# Designing a minibinder for fructose-1,6-bisphosphatase

The target is a class 1 fructose-1,6-bisphosphatase from Chloroflexota. Its site is a helical surface of mixed hydrophobic and charged residues, bordered by a loop.

Target sequence: MISLDDYIIQNSDNSPENKAIFEIIFKISDGVIEISKLLYGPESKDLFGKHGGENIHGEQVEKLDLIATDVFLRNFVQSEYISAIGCEELDDIKQLQNSSTSTSYVIMMDPLDGSSNVDVSVSIGSIFGVWENSFDYSDFKSYKGSNQKMAMYAIYGPNTVLVIGYDSKVVSFILDSESKFVLLDQNIKLPKNSQYYSVNESNYRNWSNEVQKYIDNLRGDKSLTQRYVGSLVADFHRNLLKGGIHLNPMNINTRKSKLRLMYEANPLAYIINIVGGESFSKGMDTLELEPEGIHQTVSLIIGNANLAKNVE

Starting binder, 66 residues: MDEERYEEAMRLAREVAENSKSPFAVVGAKYSIELLERLESLLAKGNEDVREWIDEIKERLRRDLQ

This is the structural model for those sequences.
Amino acid sequence: MISLDDYIIQNSDNSPENKAIFEIIFKISDGVIEISKLLYGPESKDLFGKHGGENIHGEQVEKLDLIATDVFLRNFVQSEYISAIGCEELDDIKQLQNSSTSTSYVIMMDPLDGSSNVDVSVSIGSIFGVWENSFDYSDFKSYKGSNQKMAMYAIYGPNTVLVIGYDSKVVSFILDSESKFVLLDQNIKLPKNSQYYSVNESNYRNWSNEVQKYIDNLRGDKSLTQRYVGSLVADFHRNLLKGGIHLNPMNINTRKSKLRLMYEANPLAYIINIVGGESFSKGMDTLELEPEGIHQTVSLIIGNANLAKNVE
Amino acid sequence: MDEERYEEAMRLAREVAENSKSPFAVVGAKYSIELLERLESLLAKGNEDVREWIDEIKERLRRDLQ
């Protein structure tokens, strides 16, 4: 049984990047352990309160989002390798260094993805993308998804699983009963055959004709099963392991999209690209979009290359 | 102003940790205390960008007391 610590020791090459990225991985993993304890511990009962017609669970979910944010920020501000953090819960990027000539990294994160599902016990996650610091935060083009050096996510489901895309490999760890991450899969590969497609079909009338036709073709494919959990990380993780695609197309009537480029789409696109999948947003390869801001939203079609099509 | 900013945020966090009836608010205040201590250290080293963070934490803590 190989721990995360042992895996890192076995795979360290002493380069400055490798050292920094592995420290960031540790900081993330420690935060995931803390959040997992909170989610599965007695405090989670606050999420299930009900009584004579009043329900306060929405306020507790909002508090949980902020707690998760602070857990990770607390860990990241301790690292000399982290120069800036962008986060769903923060309006602006938070800079930790005034100036630096040394190599450092920027983290974009969604600390608790899908948290609106916590009060119904649906799996949720955390998502991280990591870029080398460019020192010019006015030029978001430096933070294209293809420029990521590492991406990670955690899923808080029947087990807590950590998935790491780094150095052309995707590796997973499972949290054990002693709150230690142990190696689950040292080299994840997409299955040759896809089993699933996932999309919120209640939005069908809001899609373009091209997207509607694409979905109709998926419905007609007897080799596929529609499976939509409604938690991005959960739907993505299933499709990563079993084969398939996840779709969040643009609403053509409002011209709005829901997913965040920097801390949802880009990290997942980085991971799927390592394993030979594809990702499309706004009619482009997700990883090649030039970002316009840390909270920018995009559409997403992501998964196995034989199914994913650039139809927007 | 920096010392006052930090001391007020810490006072609010301790008040939430000691007096709130919400278990999540109590846990959140614990993490706020730890984050504030680390931000104060950065501020002492000249990282002026953390002032806004401390103010955001303080405002959140005020809402937890209301």

All structures and effects on binding here come from computation, not experiment. Each design applies one or more swaps to the running best binder, initially the starting sequence.

1. The binder's Glu34 forms a salt bridge with target Arg74, its Leu35 rests against target Asp70, Leu73 and Val77, and its Asp49 grazes target Gln95. What is your call on E34Q, L35M and D49H: keep, cut or indifferent? Cut; predicted binding worsens. The binder cannot be placed reliably. Losing the salt bridge may contribute, but no swap is tested alone.

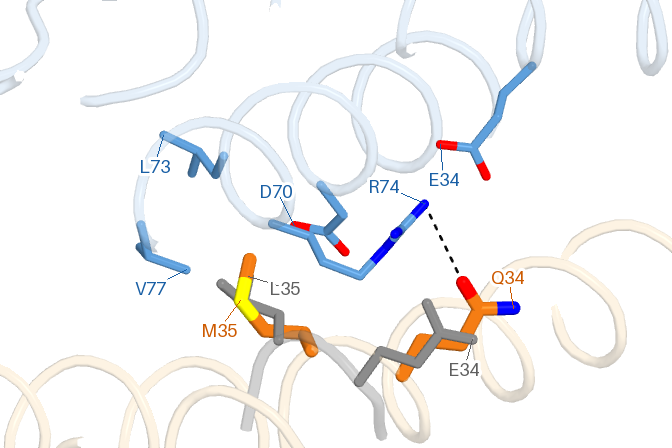
L35M and E34Q near target Asp70, Leu73, Arg74 and Val77, with old side chains gray, new ones orange and target residues blue. Here and below, any dashes link polar atoms that lie close in one sampled model; the text goes by what most predictions agree on, which may be fewer bonds.

2. The binder's Phe24, early in helix 2, nestles among target residues including Leu38, Leu47, Lys63 and Ile67. Would F24K compromise the binder's hold? Yes, the predicted hold weakens, and the swap is dropped. No dependable pose emerges. Lysine probably suits these hydrophobic neighbours poorly, and it would bring a positive charge near target Lys63.

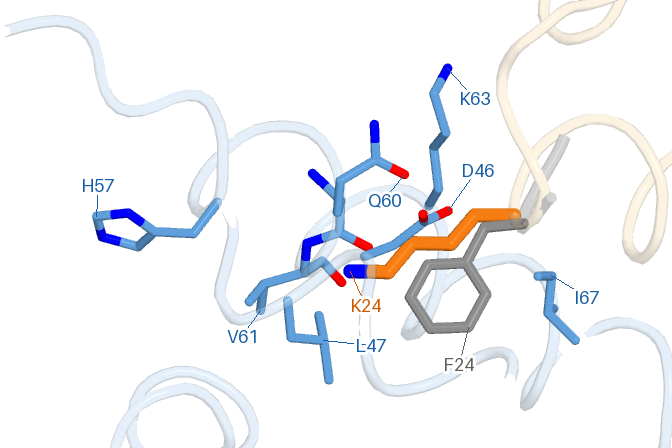
F24K laid onto the earlier pose, near target Leu47, Gln60, Lys63 and Ile67.

3. The binder's Lys21 has no lasting target contact. Its Tyr31 hydrogen-bonds to target Glu34 and touches Ile67, Val71 and Arg74, while its Arg60 meets target Leu66 and pairs with Asp70. Are K21P, Y31A and R60K together affinity-enhancing, affinity-reducing or neutral? Affinity-enhancing, by prediction, and this becomes the running best. Binder Ala31 sits against target Asp70 and Arg74, and binder Lys60 keeps the salt bridge. A smaller residue at 31 may let the helix settle better, though any of the swaps could be responsible.

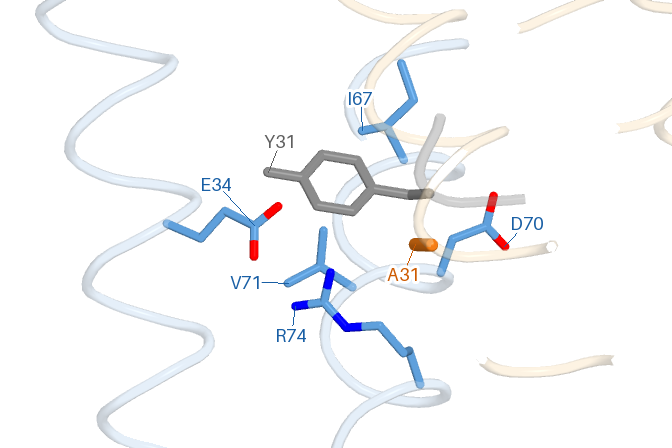
Y31A beside target Glu34, Ile67, Asp70, Val71 and Arg74.

4. The binder's Ser32 only brushes target Asp70. Is S32T one to keep, one to cut, or a matter of indifference? Cut; predicted binding is far worse, and the binder's position becomes uncertain. Threonine's branched side chain may fit poorly among these particular neighbours, but the faint original contact does not explain so large a loss.

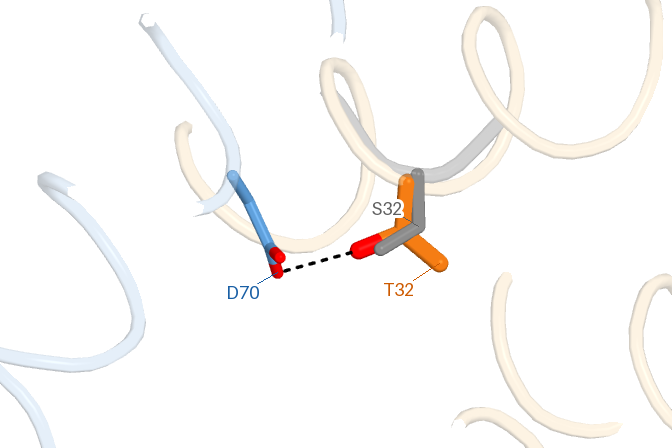
S32T beside target Asp70.

5. The binder's Leu42, late in helix 2, just reaches target Leu96. Would L42Q loosen the hold? Unlikely; the modelled hold tightens, and the swap is carried forward. Binder Gln42 lies against target Leu96 and Gln97 and hydrogen-bonds to the latter's backbone, while binder Asn47 gains a bond to the backbone of target Gln95. The loop's exposed backbone probably favors an amide, which can make bonds that leucine's side chain cannot.

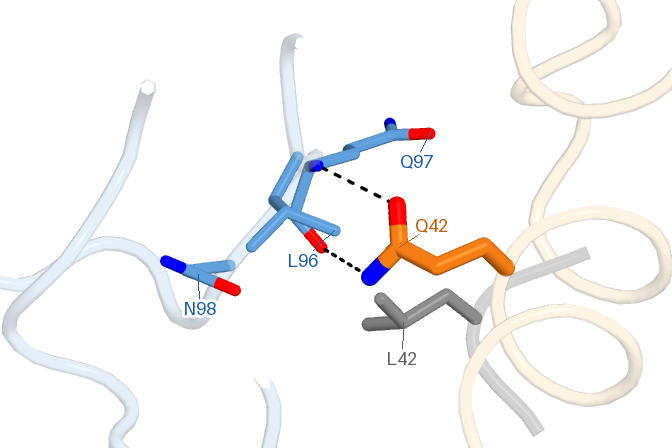
L42Q beside target Leu96, Gln97 and Asn98.

6. The binder's Gly28 makes only glancing contact with target Ile67 and Asp70. Would you class G28L as raising affinity, lowering it or neutral? It lowers predicted affinity and is set aside. Binder Leu28 reaches target Leu66, Ile67 and Asp70, but binder Ala31 loses its packing and binder Arg38 loses a hydrogen bond to the backbone of target Val77. The added bulk may shift the helix in a way this sequence accommodates poorly.

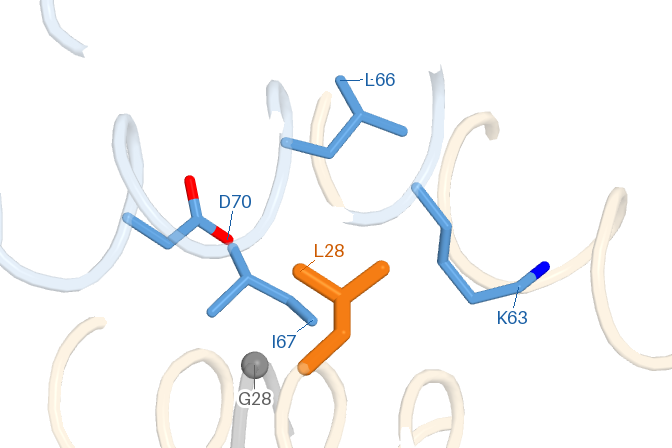
G28L beside target Lys63, Leu66, Ile67 and Asp70.

7. The binder's Arg38 bonds to the backbone of target Val77, its Lys45 skims target Gln97, and its Trp53, in helix 3, covers target Leu73, Val77 and Lys94. Keep, cut or indifferent for R38H, K45Q and W53Y? Cut; computed binding falls sharply. Binder His38 touches target Val77 and Gln97 and bonds to the Leu96 backbone, and binder Gln45 grazes target Asn98. Binder Tyr53 retains only target Lys94, and binder Gln42 moves its backbone bond to target Asn98. Rearranged loop contacts may be the cost, with no single culprit established.

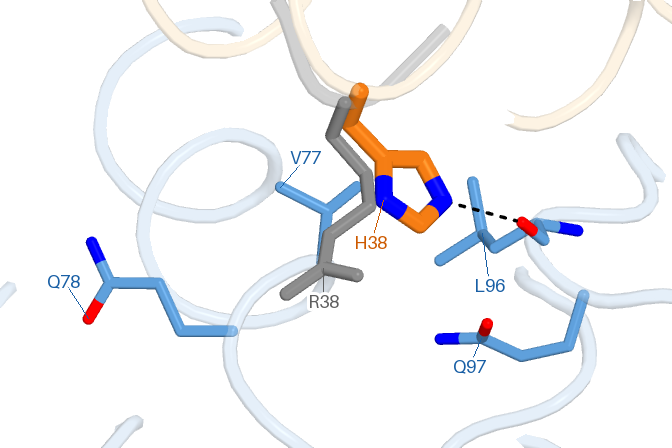
R38H beside target Val77, Gln78, Leu96 and Gln97.

8. Binder Gly28 still brushes target Ile67 and Asp70, and binder Arg38 still bonds to target Val77. Would G28L with R38A compromise the hold? Unlikely; the hold is predicted to tighten, and both join the running best. Binder Leu28 meets target Leu66 and Ile67, and binder Ala38 touches target Val77. Only R38A separates this from design 6, so it makes the difference when Leu28 is present. Perhaps trimming one part of the helix lets it accommodate bulk at another.

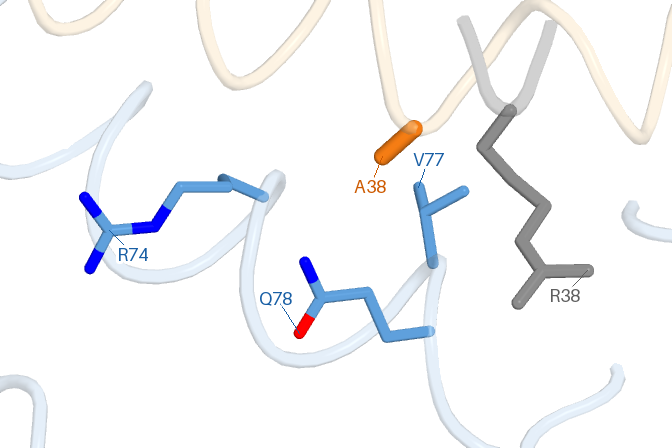
R38A beside target Arg74, Val77 and Gln78.

9. The binder's Ala38 rests on target Val77, and its loop residue Gly46 lightly meets target Gln97. Are A38S and G46D enhancing, reducing or neutral for affinity? Strongly reducing, in the prediction, so neither stays. The new residues keep the same contacts, leaving the loss unexplained. Serine may suit the hydrophobic valine less well, or the binder's loop may need glycine's flexibility.

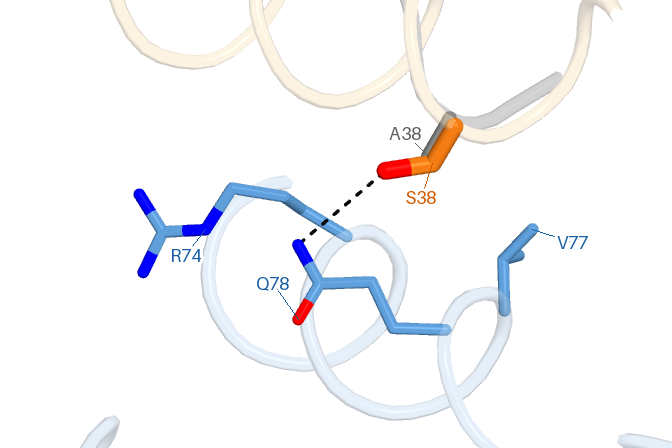
A38S beside target Arg74, Val77 and Gln78.

10. Binder Phe24 fills the patch around target Leu38 and Leu47, binder Asn47 bonds to the backbone of target Gln95, and binder Trp53 spans target Leu73, Val77, Lys94 and Leu96. Would F24N, N47S and W53N undermine the hold? Yes, the predicted hold is much weaker, and all are discarded. The model finds no trustworthy placement. Replacing both aromatics with small polar residues probably removes much hydrophobic contact, although their shares cannot be separated.

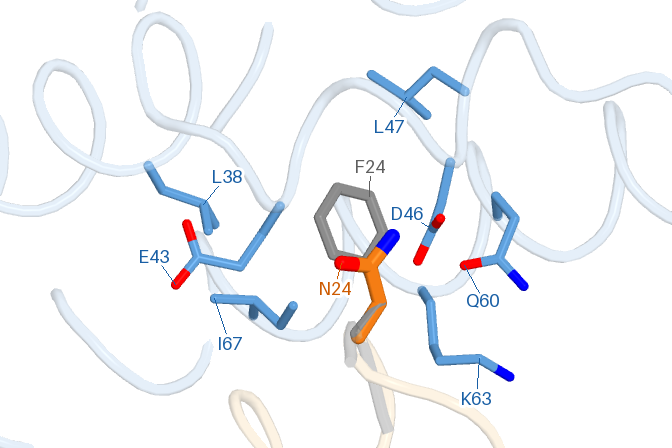
F24N laid onto the earlier pose, near target Leu38, Leu47, Lys63 and Ile67.

11. The binder's Pro23 touches target Glu43 and Asp46, and its Leu35 lies against target Asp70, Leu73 and Arg74. What is the call on P23W with L35R: keep, cut or indifferent? Cut; modelled binding is far worse, with no reliable pose. Arginine could be repelled by target Arg74, and tryptophan could crowd the start of helix 2.

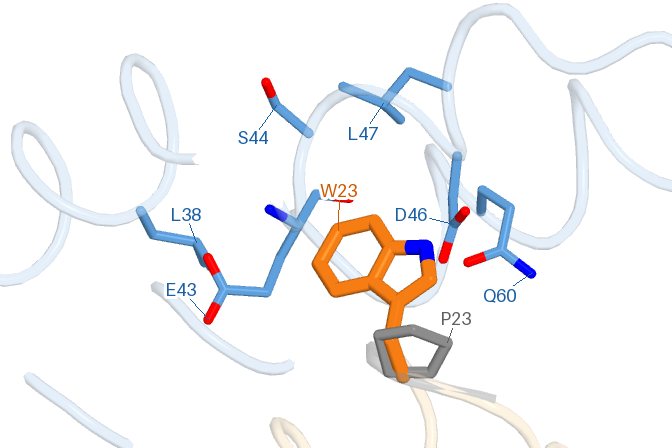
P23W laid onto the earlier pose, near target Glu43, Ser44, Asp46 and Leu47.

12. The binder's Leu28 contacts target Leu66 and Ile67, and its Leu39 contacts target Val77. How would you classify L28F with L39M: enhancing, reducing or neutral? Predicted affinity is reduced, so the leucines stay. Binder Phe28 additionally reaches target Lys63, but binder Met39 scarcely meets target Val77, and binder Lys60 loses its salt bridge to target Asp70. The ring may displace that bridge, or the looser methionine contact may matter.

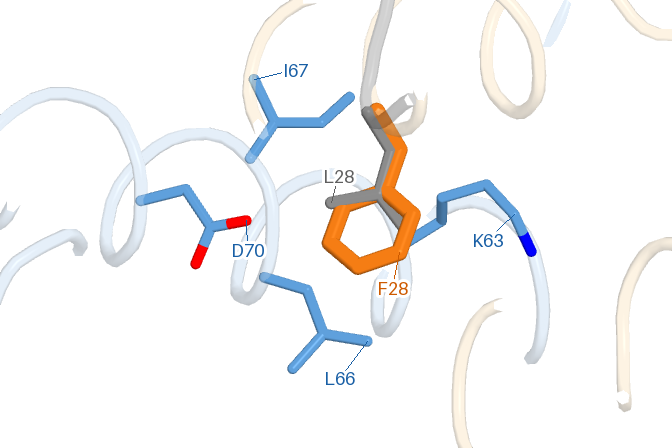
L28F beside target Lys63, Leu66, Ile67 and Asp70.

13. The binder's Ala25 touches target Lys63, and its Leu35 meets target Asp70, Leu73 and Arg74. Keep, cut or indifferent for A25L and L35I? Indifferent; predicted binding is about flat, and the running best stands. Binder Ile35 keeps leucine's partners, while binder Leu25 has no persistent contact. Gains and losses elsewhere may balance, and position 35 seems to tolerate a similar hydrophobic shape.

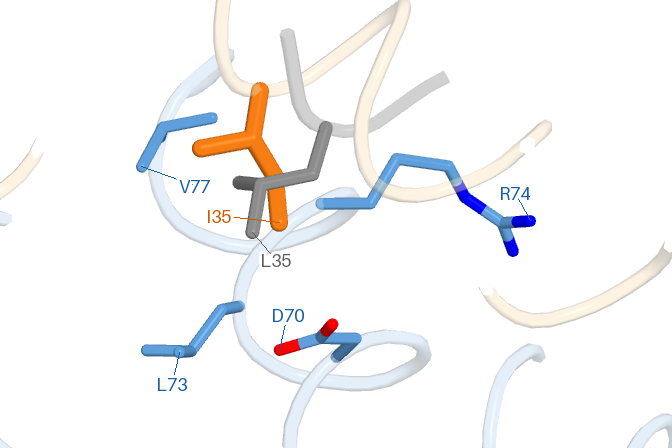
L35I beside target Asp70, Leu73, Arg74 and Val77.

14. Binder Ser32 now hydrogen-bonds to target Asp70, with which binder Lys60 forms a salt bridge, and binder Trp53 covers target Leu73, Val77, Lys94 and Leu96. Would S32T, W53M and K60R compromise the hold? Unlikely; the computed hold tightens, giving a new running best. Binder Thr32 and Arg60 preserve the links to target Asp70. Binder Met53 touches only target Lys94, but binder Glu52 gains a salt bridge to that lysine, and binder Asp49 bonds to the backbone of target Gln95. Removing tryptophan may let helix 3 approach the loop. S32T, harmful alone in design 4, is either tolerated in these new surroundings or outweighed.

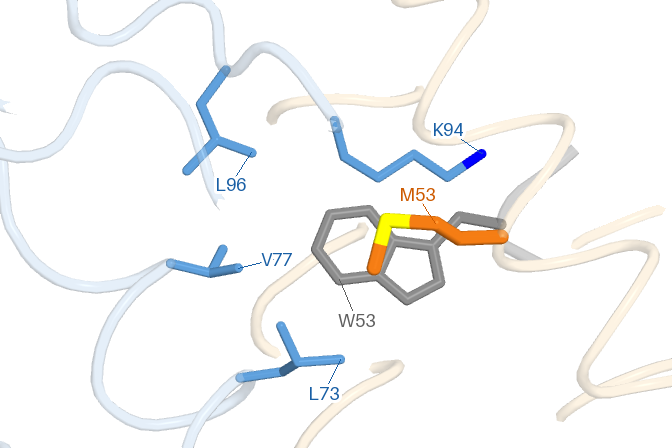
W53M beside target Leu73, Val77, Lys94 and Leu96.

15. The binder's Ser41 and Lys58 have no regular target partners, while its Glu56 lies near the similarly charged target Asp91. Do S41G, E56Q and K58A enhance affinity, reduce it or leave it alone? The prediction is roughly neutral, and none is adopted. Binder Gln56 grazes target Leu90 and Asp91, and the other two stay out of contact. Any repulsion there may be weak.

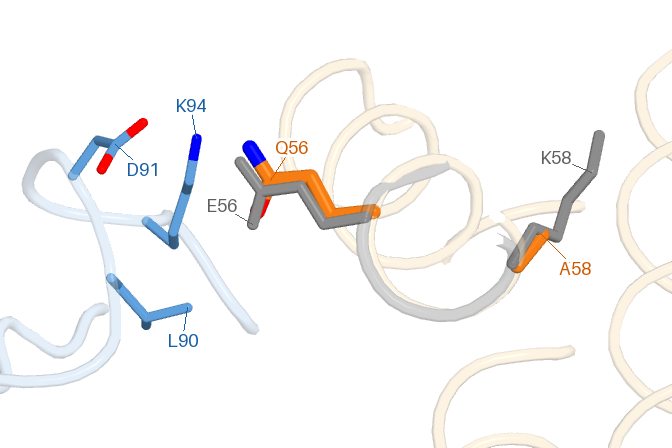
E56Q and K58A with target Leu90, Asp91 and Lys94.

16. Binder Ala31 lightly touches target Asp70 and Val71, and binder Lys45 and Gly46 both skim target Gln97. Your call on A31F, K45I and G46R: keep, cut or indifferent? Cut; predicted binding worsens greatly. The binder takes a different pose, with its Arg46 bonding to the backbone of target Gln10 and Ser12 and its Phe31 and Ile45 finding no stable partners. A ring at 31 may no longer fit the earlier arrangement, or losing glycine may distort the binder's loop.

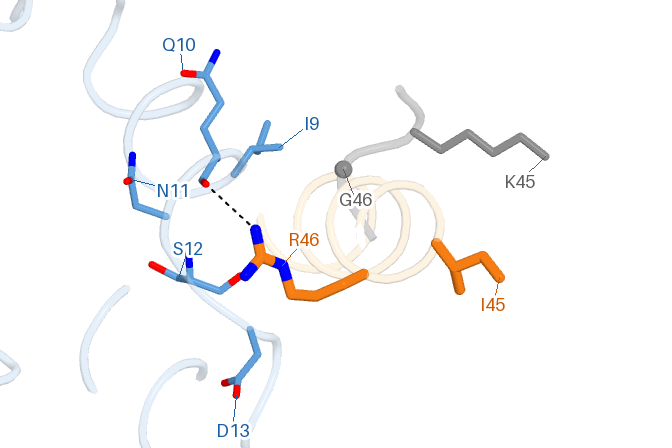
G46R and K45I near target Gln10, Ser12 and Asp13, with the old binder laid onto the new pose.

17. The binder's Glu40 and Glu48 make no sustained target contact, and its Lys45 just reaches target Gln97 and Asn98. Would E40R, K45G and E48P weaken the hold? Unlikely; the expected hold stays about the same, as does the running best. Binder Gly45 still brushes target Gln97, though binder Asn47 loses its contact there, and binder Arg40 and Pro48 remain unengaged. These positions probably contribute little to the interface.

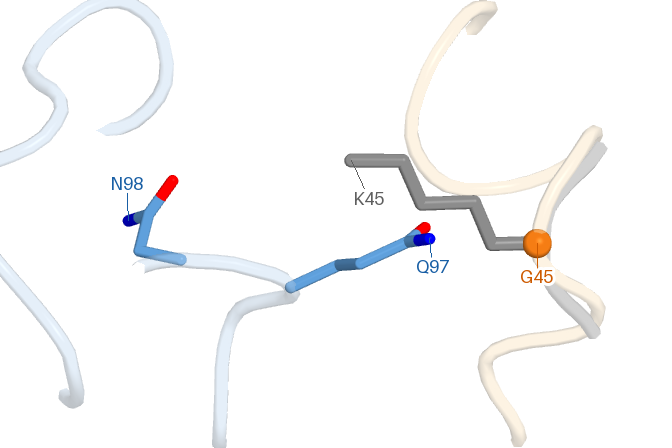
K45G beside target Gln97 and Asn98.

The overall best is design 14, with a confidently modelled interface and far better predicted binding than the start. It carries K21P, G28L, Y31A, S32T, R38A, L42Q and W53M, with position 60 back to arginine.

Final sequence: MDEERYEEAMRLAREVAENSPSPFAVVLAKATIELLEALESQLAKGNEDVREMIDEIKERLRRDLQ

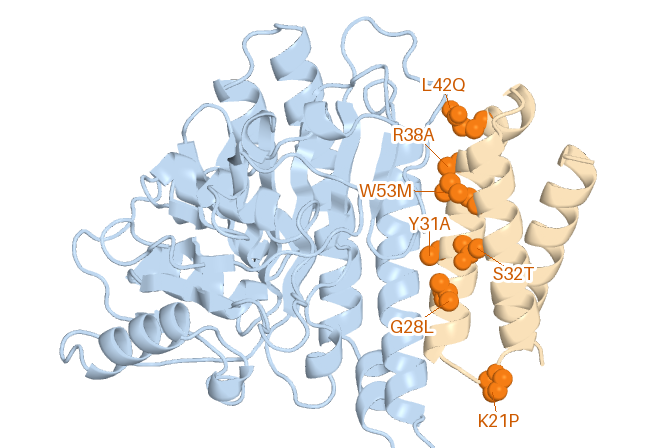
The whole final complex, with the target pale blue, the binder pale orange and side chains that differ from the start as orange spheres.

The predictions favor a hydrophobic stripe along the binder's helix 2: Phe24 against target Leu38 and Leu47, Leu28 against target Leu66 and Ile67, leucine or isoleucine at 35 against target Leu73, and Leu39 against target Val77. Small residues accompany this stripe, with alanine at binder positions 31 and 38. Leu28 appears in an improved design only once Arg38 is trimmed.

Around the stripe, they favor matched polar partners. The binder's Thr32 and Arg60 engage target Asp70, its Glu34 pairs with target Arg74, and its Glu52 pairs with target Lys94. Its Gln42, Asn47 and Asp49 bond to the backbone of the target's loop, with Gln42 best supported because it is tested alone.

The predictions disfavor lysine at binder position 24. On the weaker evidence of combined swaps, they also disfavor asparagine at 24, arginine at 35, phenylalanine at 28 or 31, histidine or serine at 38, and replacing Gly46.